A lysine, flanked in sequence by a tryptophan and a tyrosine, sits at the heart of this site on a Cro/CI family transcriptional regulator from Enterobacterales. The binder is an antibody Fv, numbered sequentially along each chain shown. All structures and binding changes here come from computation, and none has been measured.

Target: MRKTTVIKHFRGTVATATALNVSKSTVSLWGDVIPWKYALLIAAATAGSVPFNWKDYPELTPVFKPQQRTSKRG

Starting design, which is the first lead: VH: EVQLVQSGAEVKKPGASVKVSCKASGINFKLRFFHWVRQAPGQGLEWIGYIFPFGSYKTYRRKFQGRVTMTADTSTSTVYMELSSLRSEDTAVYYCARDDMDSPFGERREYWGQGTLVTVSS VL: DVQVTQSPSSLSASVGDRVTITCRSSQSLLEYDDNYGLSWYLHKPGKAPQLLIYEASKRASGVPDRFSGSGSGTDFTLTISSLQPEDFATYYCQQDYGALPTFGQGTKVEIK

Computed backbone of the complex, before any changes:
């Protein structure tokens, strides 16, 4: 999840911090790829409007993947 | 104010299962990470797993994979840890914890339950 | 799994002493945001663990400034600048790289 995508969605750094109930400096200090816990929280809080991209977090294990897969057979 | 209240001590036989509950007070239950950690007598702390109640995202330490199941009930603000195929080495105090990550004031907060003693006697 | 090893396993100290505990990781804990997934915990018998330090060097809420963390890459240090009576406990480092935390074996700090 890219910081620029998040900042655009919430319309600014301060608005992002307010929406997440975190400090402005926390948001401001994020690098290009934000911490994975915040990424998962934002994806959940936006109901997927800001999607979690596993490709941004290659260190995460396959076991810690969200259940986004549709049933194989209904 | 966030408080975590765990279920009471349990005595189990080998091969049984135990389910420990952790009731969270306060807001944002669904959007916070919960951890389970245990300490066996004379041993160090051992992390068991994470649960993020929204979307039921979970990860377990490989040692516990296949024996542990973590669940959350958002209607009661309660997380659960179930450990199956119990052995004497599973005798431990089990803790739940909530990671609030950052705050508006820039300080990380972590809340802990009181612990639950699980005794597995053969 | 990433492993962390503490040194020493135990130590004896007096009130007012400077105490240093080290933690070594089997791989770099540098994350995508130039942060280190390294925390320090205090644990006393009959009490829940207490977070002291997160991201290698940041103090958690309410933690006294006599506790400090430092280090980078694979080598990390917890320092207690002046040991107090309430500081006799077991200390654990924890790595949180890739959402699979592991604790070190612990360092027991005992009164001399």
């Amino acid at each position: 999840m890219r910081k620029t995508t998040v900042i655009k969605h919430f319309r600014g750094t301060v608005a992002t911090a307010t929406a997440l109930n975190v400090s402005k400096s926390t948001v401001s200090l994020w690098g290009d790829v934000i911490p994975w816990k915040y990424a998962l929280l934002i994806a959940a809080a936006t109901a997927g409007s800001v999607p979690f991209n596993w490709k941004d977090y290659p260190e995460l294990t396959p076991v810690f993947k969200p259940q986004q897969r549709t049933s194989k057979r209904g | 104010e966030v408080q975590l209240v765990q279920s009471g001590a349990e005595v189990k036989k080998p091969g049984a299962s135990v389910k420990v509950s952790c009731k969270a007070s306060g807001i944002n239950f669904k959007l916070r990470f919960f951890h389970w950690v245990r300490q066996a007598p004379g041993q160090g702390l051992e992390w068991i797993g994470y649960i993020f109640p929204f979307g039921s995202y979970k990860t377990y330490r490989r040692k516990f994979q296949g024996r542990v199941t973590m669940t959350a009930d958002t209607s009661t603000s309660t997380v659960y840890m179930e450990l199956s195929s119990l052995r004497s080495e599973d005798t431990a105090v089990y803790y739940c914890a909530r990671d609030d990550m950052d705050s508006p004031f820039g300080e990380r907060r972590e809340y802990w339950g009181q612990g639950t003693l699980v005794t597995v006697s053969s | 799994d990433v492993q962390v090893t503490q040194s020493p396993s135990s130590l004896s100290a007096s009130v007012g002493d400077r105490v240093t505990i080290t933690c070594r990781s089997s791989q770099s804990l540098l994350e995508y945001d130039d942060n280190y997934g390294l925390s320090w915990y205090l644990h006393k018998p009959g009490k829940a663990p207490q977070l002291l330090i997160y991201e290698a060097s940041k103090r958690a809420s309410g933690v006294p400034d006599r506790f400090s963390g430092s280090g980078s890459g694979t080598d990390f240090t917890l320092t207690i600048s002046s040991l107090q009576p309430e500081d006799f406990a077991t200390y654990y480092c924890q790595q949180d790289y890739g959402a699979l935390p592991t604790f070190g074996q612990g360092t027991k700090v005992e009164i001399k």

Step 1. Heavy-chain Y57, in CDR-H2, rests against target L40 and F64. What does Y57M do?

Prediction: Binding is expected to stay about the same, so the current lead stands. Methionine keeps target F64 and trades L40 for W54 and R69. A flexible, uncharged side chain can apparently stand in for the ring.

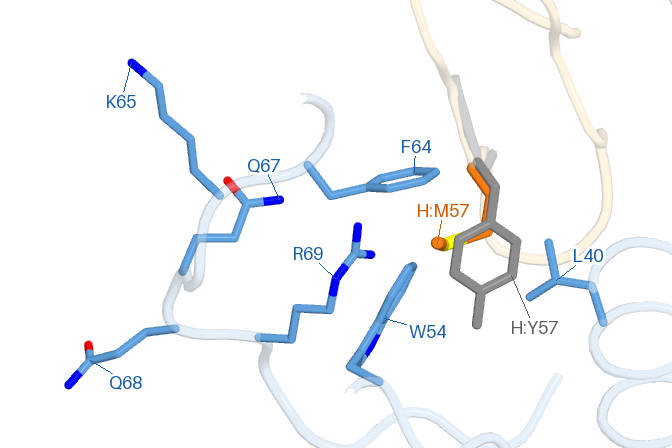
Heavy-chain Y57M, with the old side chain gray, the new one orange, and target residues including L40, W54, F64 and R69 blue. Dashes in these pictures mark polar contacts in a single prediction; the description keeps to bonds found in a majority of the models.

Step 2. Light-chain D33, in CDR-L1, only grazes target V33 and P35. How does the longer acid of D33E fare?

Prediction: It is level by the score and is not kept. Glutamate finds no lasting partner. The pose shifts, light-chain Y32 moves from target V33 to W30, and light-chain Y97 leaves target E59, all with little net effect.

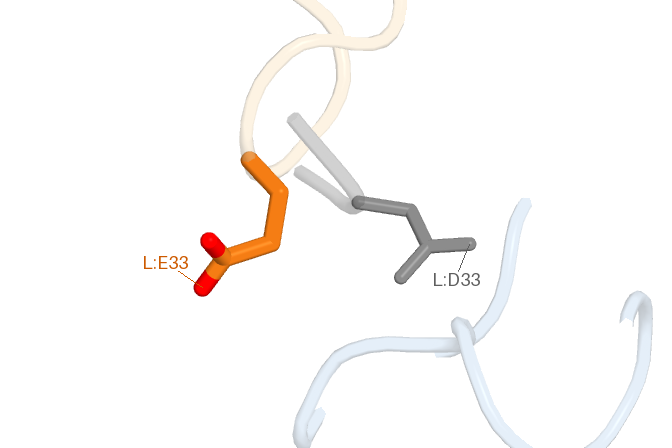
Light-chain D33E, with the old binder laid onto the new pose and no target residue near enough to draw.

Step 3. Light-chain Y97, in CDR-L3, lies against target E59. What follows from Y97D?

Prediction: Modelled binding hardly moves, and the lead is unchanged. Aspartate makes no steady contact, while light-chain A99 picks up target V63. Either the tyrosine contributes little or the new contact offsets its loss.

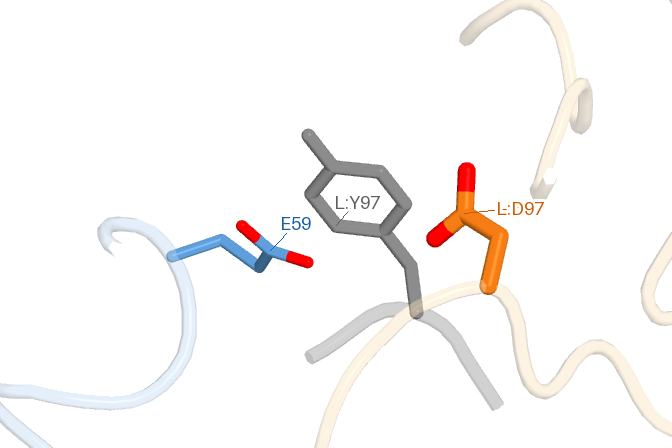
Light-chain Y97D beside target E59.

Step 4. Heavy-chain D102, in CDR-H3, touches target V22 and T26, hydrogen-bonds to S23 and T26, and bonds through its own backbone to Y38. What happens with D102S?

Prediction: The variant is predicted to bind worse and is set aside. No reliable pose emerges, so its contacts are unknown. Serine can hydrogen-bond, but it probably lacks the reach and charge with which aspartate engages the target's hydroxyls and S23 backbone.

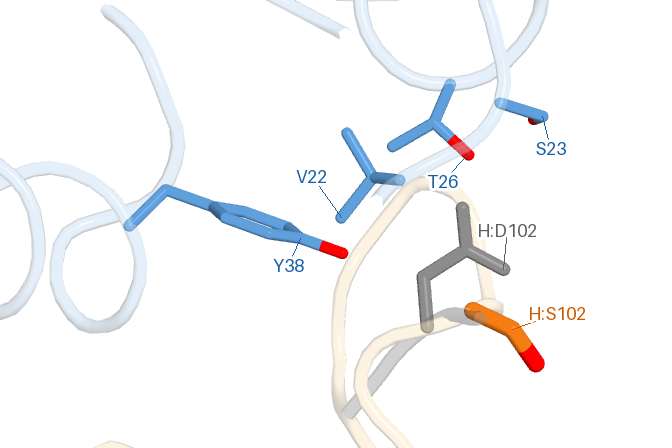
Heavy-chain D102S with target V22, S23, T26 and Y38.

Step 5. Heavy-chain L31, in CDR-H1, leans on target A44. What comes of shortening it with L31V?

Prediction: The two designs are about equal by the score, and leucine stays. Valine merely brushes target L41 and A44, and light-chain Y97 loses target E59. Close packing here seems to count for little in this lead.

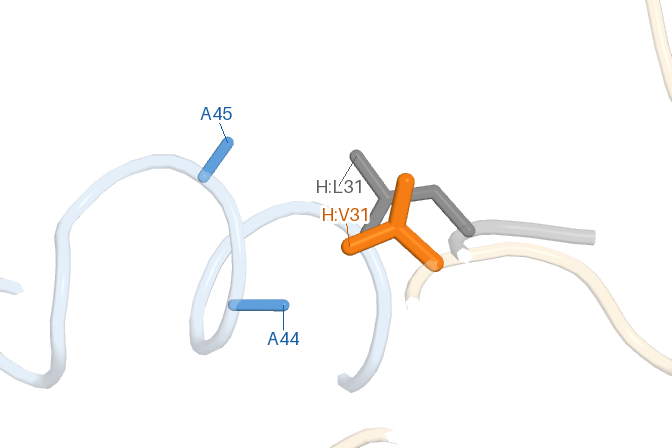
Heavy-chain L31V near target A44 and A45.

Step 6. Heavy-chain F52, in CDR-H2, covers L40, L41 and A44 on a target helix. What is the effect of F52I?

Prediction: No real change in binding is computed, and the replacement is not adopted. Isoleucine retains target L40 and L41. Heavy-chain N28, L31 and R32 gain contacts with target N21, A45 and the L20 backbone, respectively, while heavy-chain Y50 lets go of target K37. The gains and losses may cancel.

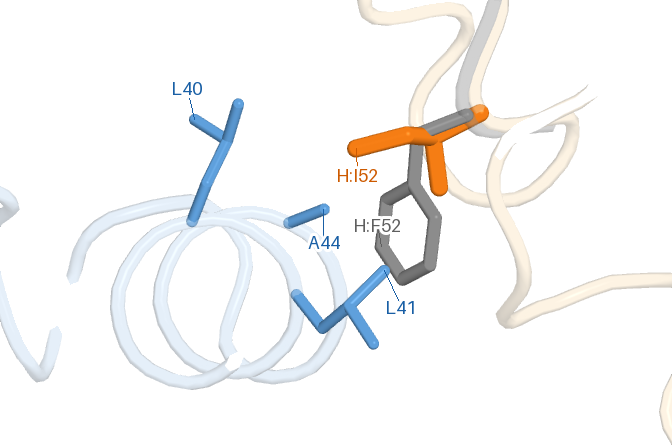
Heavy-chain F52I with target L40, L41 and A44, the old binder laid onto the new pose.

Step 7. Heavy-chain F33, in CDR-H1, nestles against target W36, K37 and L40, while light-chain D33 skims target V33 and P35. How does heavy-chain F33Q/light-chain D33T compare?

Prediction: The pair is predicted to diminish binding and is dropped. The complex cannot be placed with confidence. Putting a polar amide on a largely nonpolar surface is a plausible cause, but this step cannot separate the two replacements.

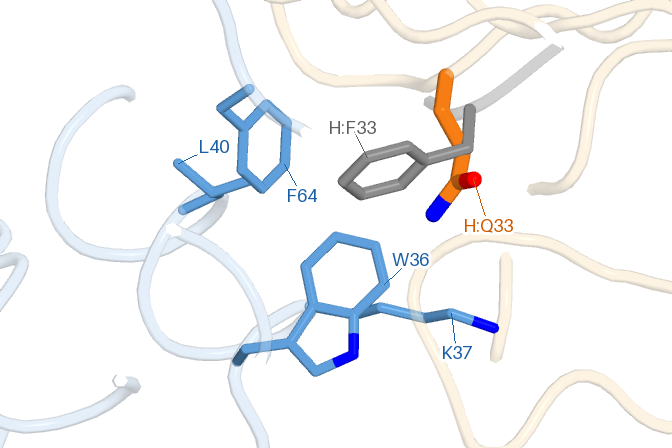
Heavy-chain F33Q among target W36, K37, L40 and F64.

Step 8. Heavy-chain P104, in CDR-H3, contacts target N21. What does removing its ring with P104V do?

Prediction: The variant is predicted to bind about as well, leaving the lead in place. The pose shifts, and valine only skirts target S23, S25 and T26. Heavy-chain S103 loses its backbone bond to target S23, but heavy-chain D102 settles against that serine and heavy-chain M101 gains a backbone bond to target Y38. The loop seems able to rearrange at little cost.

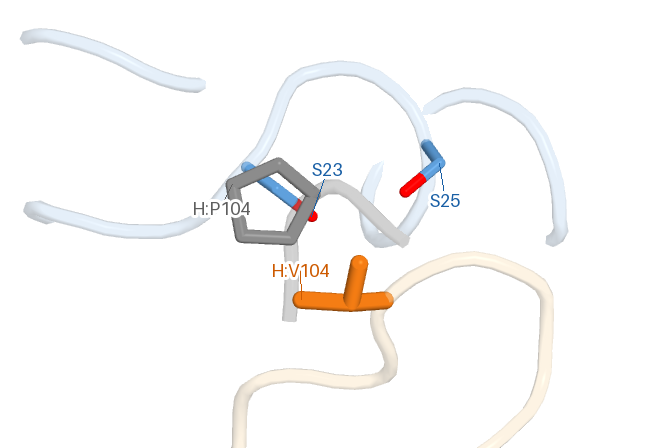
Heavy-chain P104V near target S23 and S25, the old binder laid onto the new pose.

Step 9. Heavy-chain K58, in CDR-H2, scarcely reaches target V63 and F64. What about K58T?

Prediction: It roughly ties by the score and is not carried forward. Threonine hydrogen-bonds to target Q67, while light-chain Y97 loses target E59. A new hydrogen bond may gain little when it only replaces bonds to water.

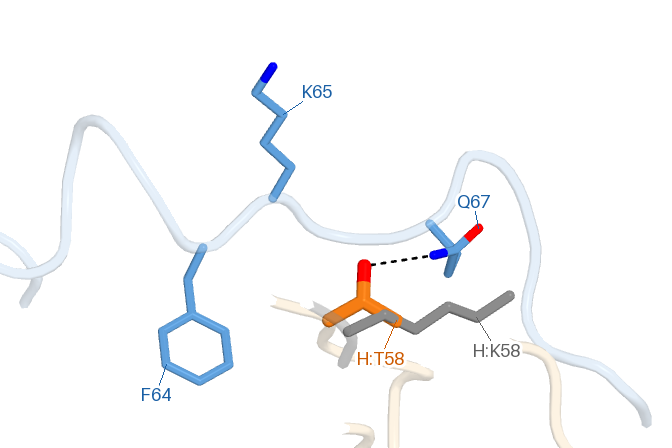
Heavy-chain K58T with target F64, K65 and Q67.

Step 10. Heavy-chain D102 bonds to target S23, T26 and Y38 and touches V22. How does the nonpolar replacement D102V fare?

Prediction: It is inferior by the score, so aspartate remains. There is no trustworthy pose to inspect. Valine's side chain cannot hydrogen-bond, and any packing against target V22 presumably fails to compensate.

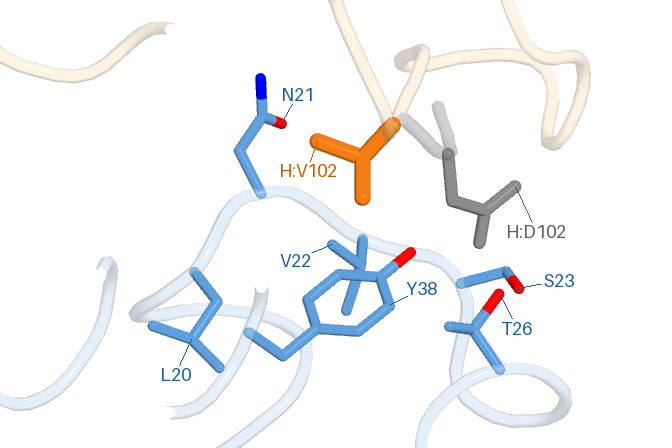
Heavy-chain D102V with target residues including V22, S23, T26 and Y38.

Step 11. Heavy-chain Y57 still lies on target L40 and F64. What does Y57D bring?

Prediction: This design is predicted to bind far worse and is discarded. Its pose is uncertain. Since methionine is tolerated, the likelier problem is a negative charge beside hydrophobic residues, more than the missing ring.

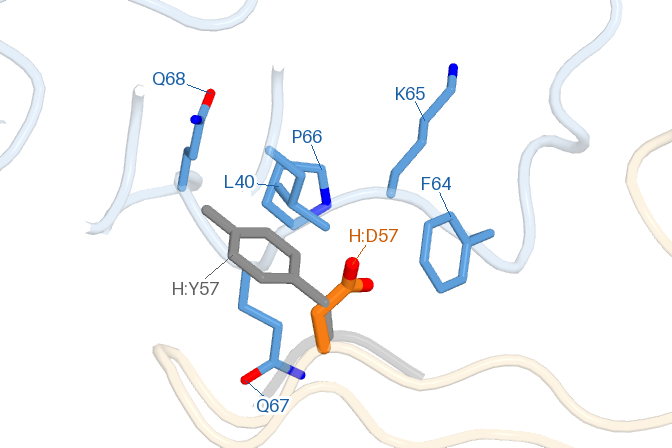
Heavy-chain Y57D laid onto the earlier design's pose, near target residues including L40 and F64.

Step 12. Heavy-chain D102 sits by target V22, bonded to S23, T26 and Y38. What results from D102W?

Prediction: Tryptophan is predicted to diminish binding sharply and is rejected. No dependable pose is found. The larger penalty than for serine or valine suggests that crowding adds to the loss of the carboxylate's bonds.

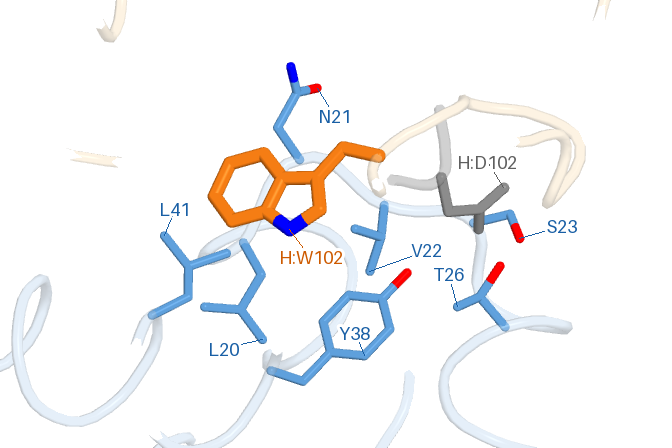
Heavy-chain D102W amid target residues including V22, S23, T26, Y38 and L41.

Step 13. Heavy-chain F33 meets target W36, K37 and L40. What happens when F33E puts an acid there?

Prediction: The variant is far inferior by the score, and phenylalanine stays. Its contacts cannot be assigned reliably. Any attraction to target K37 is probably outweighed by lost packing and the cost of burying a charge.

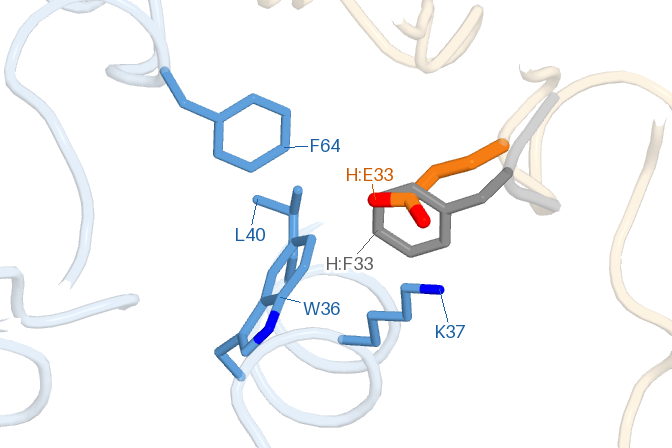
Heavy-chain F33E laid onto the earlier design's pose, with target W36, K37, L40 and F64.

Step 14. Neither heavy-chain F105, in CDR-H3, nor light-chain E31, in CDR-L1, has a steady target contact. What does heavy-chain F105V/light-chain E31Y do?

Prediction: The pair is predicted to boost binding and gives the new lead. Tyrosine lies against target W36, while valine lightly touches P35 and Y38. In the shifted pose, the backbones of heavy-chain M101 and S103 bond to target Y38. Meanwhile, target K37 loses heavy-chain Y50 and acquires a like-charged neighbour in heavy-chain R109, and heavy-chain D102 loses its packing against target T26. The aromatic contact and backbone bonds may outweigh these costs, though neither replacement can be credited alone.

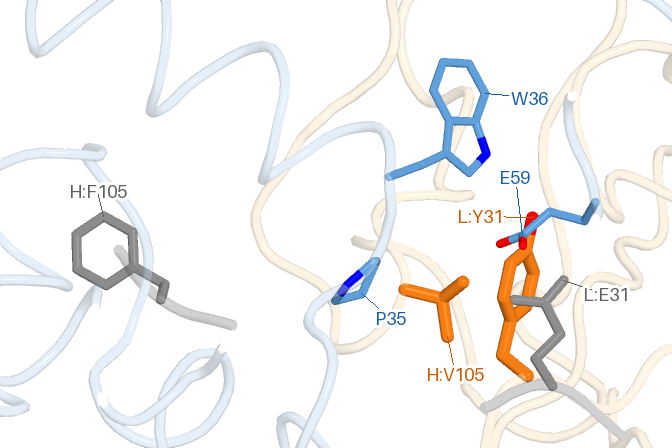
Light-chain E31Y/heavy-chain F105V with target P35, W36 and E59.

Step 15. In the current lead, heavy-chain Y57 touches target L40 and W54. How does Y57N compare?

Prediction: It is superior by the score and is carried forward. Asparagine keeps only target L40, and light-chain D96 loses a salt bridge to target K37, so the contacts do not explain the gain. The contrast with similarly sized aspartate fits a penalty on negative charge, although that replacement is made in a different lead.

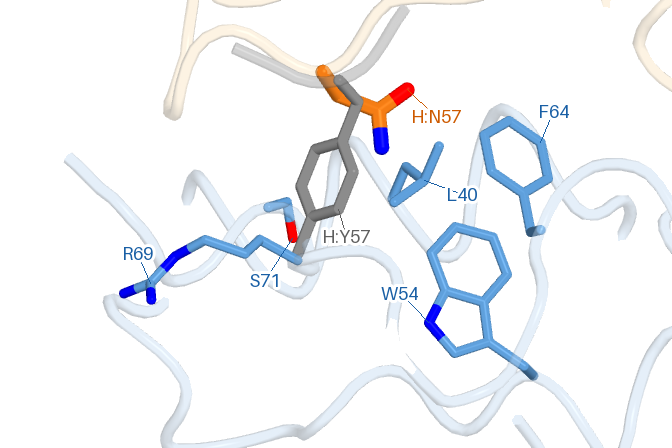
Heavy-chain Y57N with target residues including L40, W54 and F64.

Step 16. Heavy-chain T59, in CDR-H2, now rests on target V63. What does T59V change?

Prediction: The variant is predicted to bind better and becomes the current lead. Valine keeps the same partner, and heavy-chain N28 gains packing and a hydrogen bond with target N21. Exchanging a hydroxyl for a methyl preserves the shape and probably suits the nonpolar neighbour.

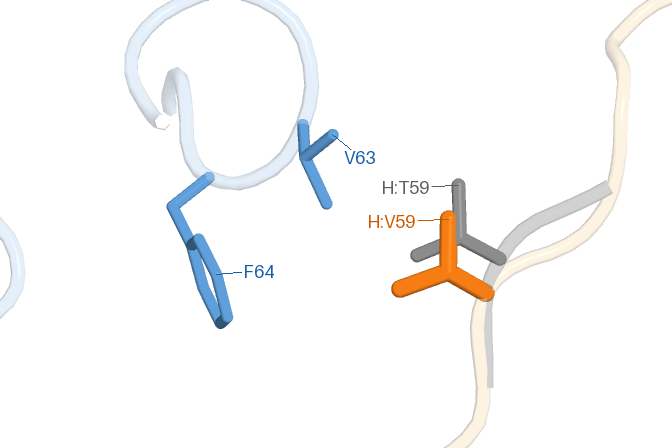
Heavy-chain T59V beside target V63 and F64.

Step 17. Heavy-chain F52 still spans target L40, L41 and A44. What comes of F52V?

Prediction: The replacement is predicted to boost binding and is kept. Valine touches only target L41, but heavy-chain L31 and F54 gain target A45, and heavy-chain F33 gains L41. Light-chain Y32 gives up target W30 and the L29 backbone. A smaller side chain may let its neighbours close onto the helix. Isoleucine's neutral result could reflect its extra bulk or the different lead.

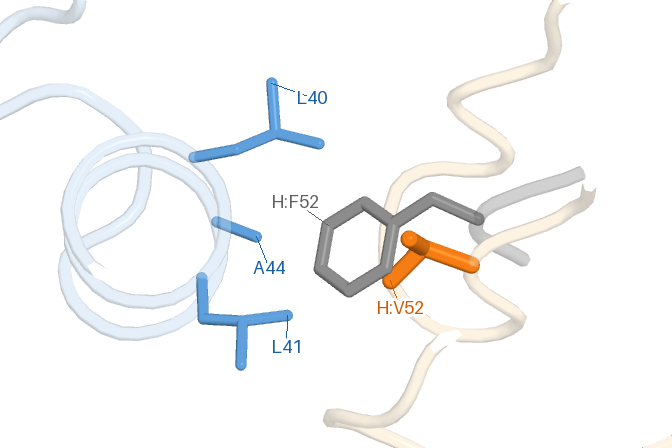
Heavy-chain F52V with target L40, L41 and A44.

The best design overall combines heavy-chain F52V/Y57N/T59V/F105V with light-chain E31Y. It is predicted to bind far better than the start, and its interface is modelled with confidence.

Final design: VH: EVQLVQSGAEVKKPGASVKVSCKASGINFKLRFFHWVRQAPGQGLEWIGYIVPFGSNKVYRRKFQGRVTMTADTSTSTVYMELSSLRSEDTAVYYCARDDMDSPVGERREYWGQGTLVTVSS VL: DVQVTQSPSSLSASVGDRVTITCRSSQSLLYYDDNYGLSWYLHKPGKAPQLLIYEASKRASGVPDRFSGSGSGTDFTLTISSLQPEDFATYYCQQDYGALPTFGQGTKVEIK

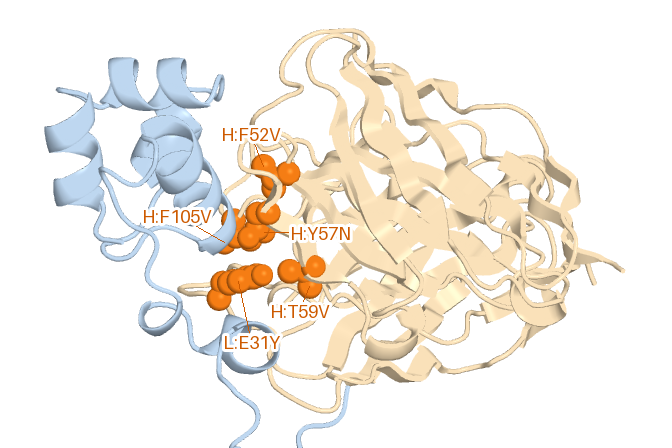
The whole final complex, with the target pale blue, the binder pale orange, and side chains that differ from the start as orange spheres.

Against this target, the predictions favor an aspartate at heavy-chain 102 to hydrogen-bond with target S23 and T26, and a phenylalanine at heavy-chain 33 against target W36, K37, L40 and L41. In the final model, heavy-chain D99 and E107 form salt bridges with target K37 and heavy-chain M101 packs alongside, though no step tests these positions.

Around that core, the predictions favor compact heavy-chain residues: valine at 52 against target L41, valine at 59 against V63, and neutral asparagine at 57 beside L40. They also favor light-chain Y31 against target W36, taken together with heavy-chain V105. They disfavor an acid at heavy-chain 33 or 57, and any of the small, nonpolar or bulky substitutes tried for heavy-chain D102.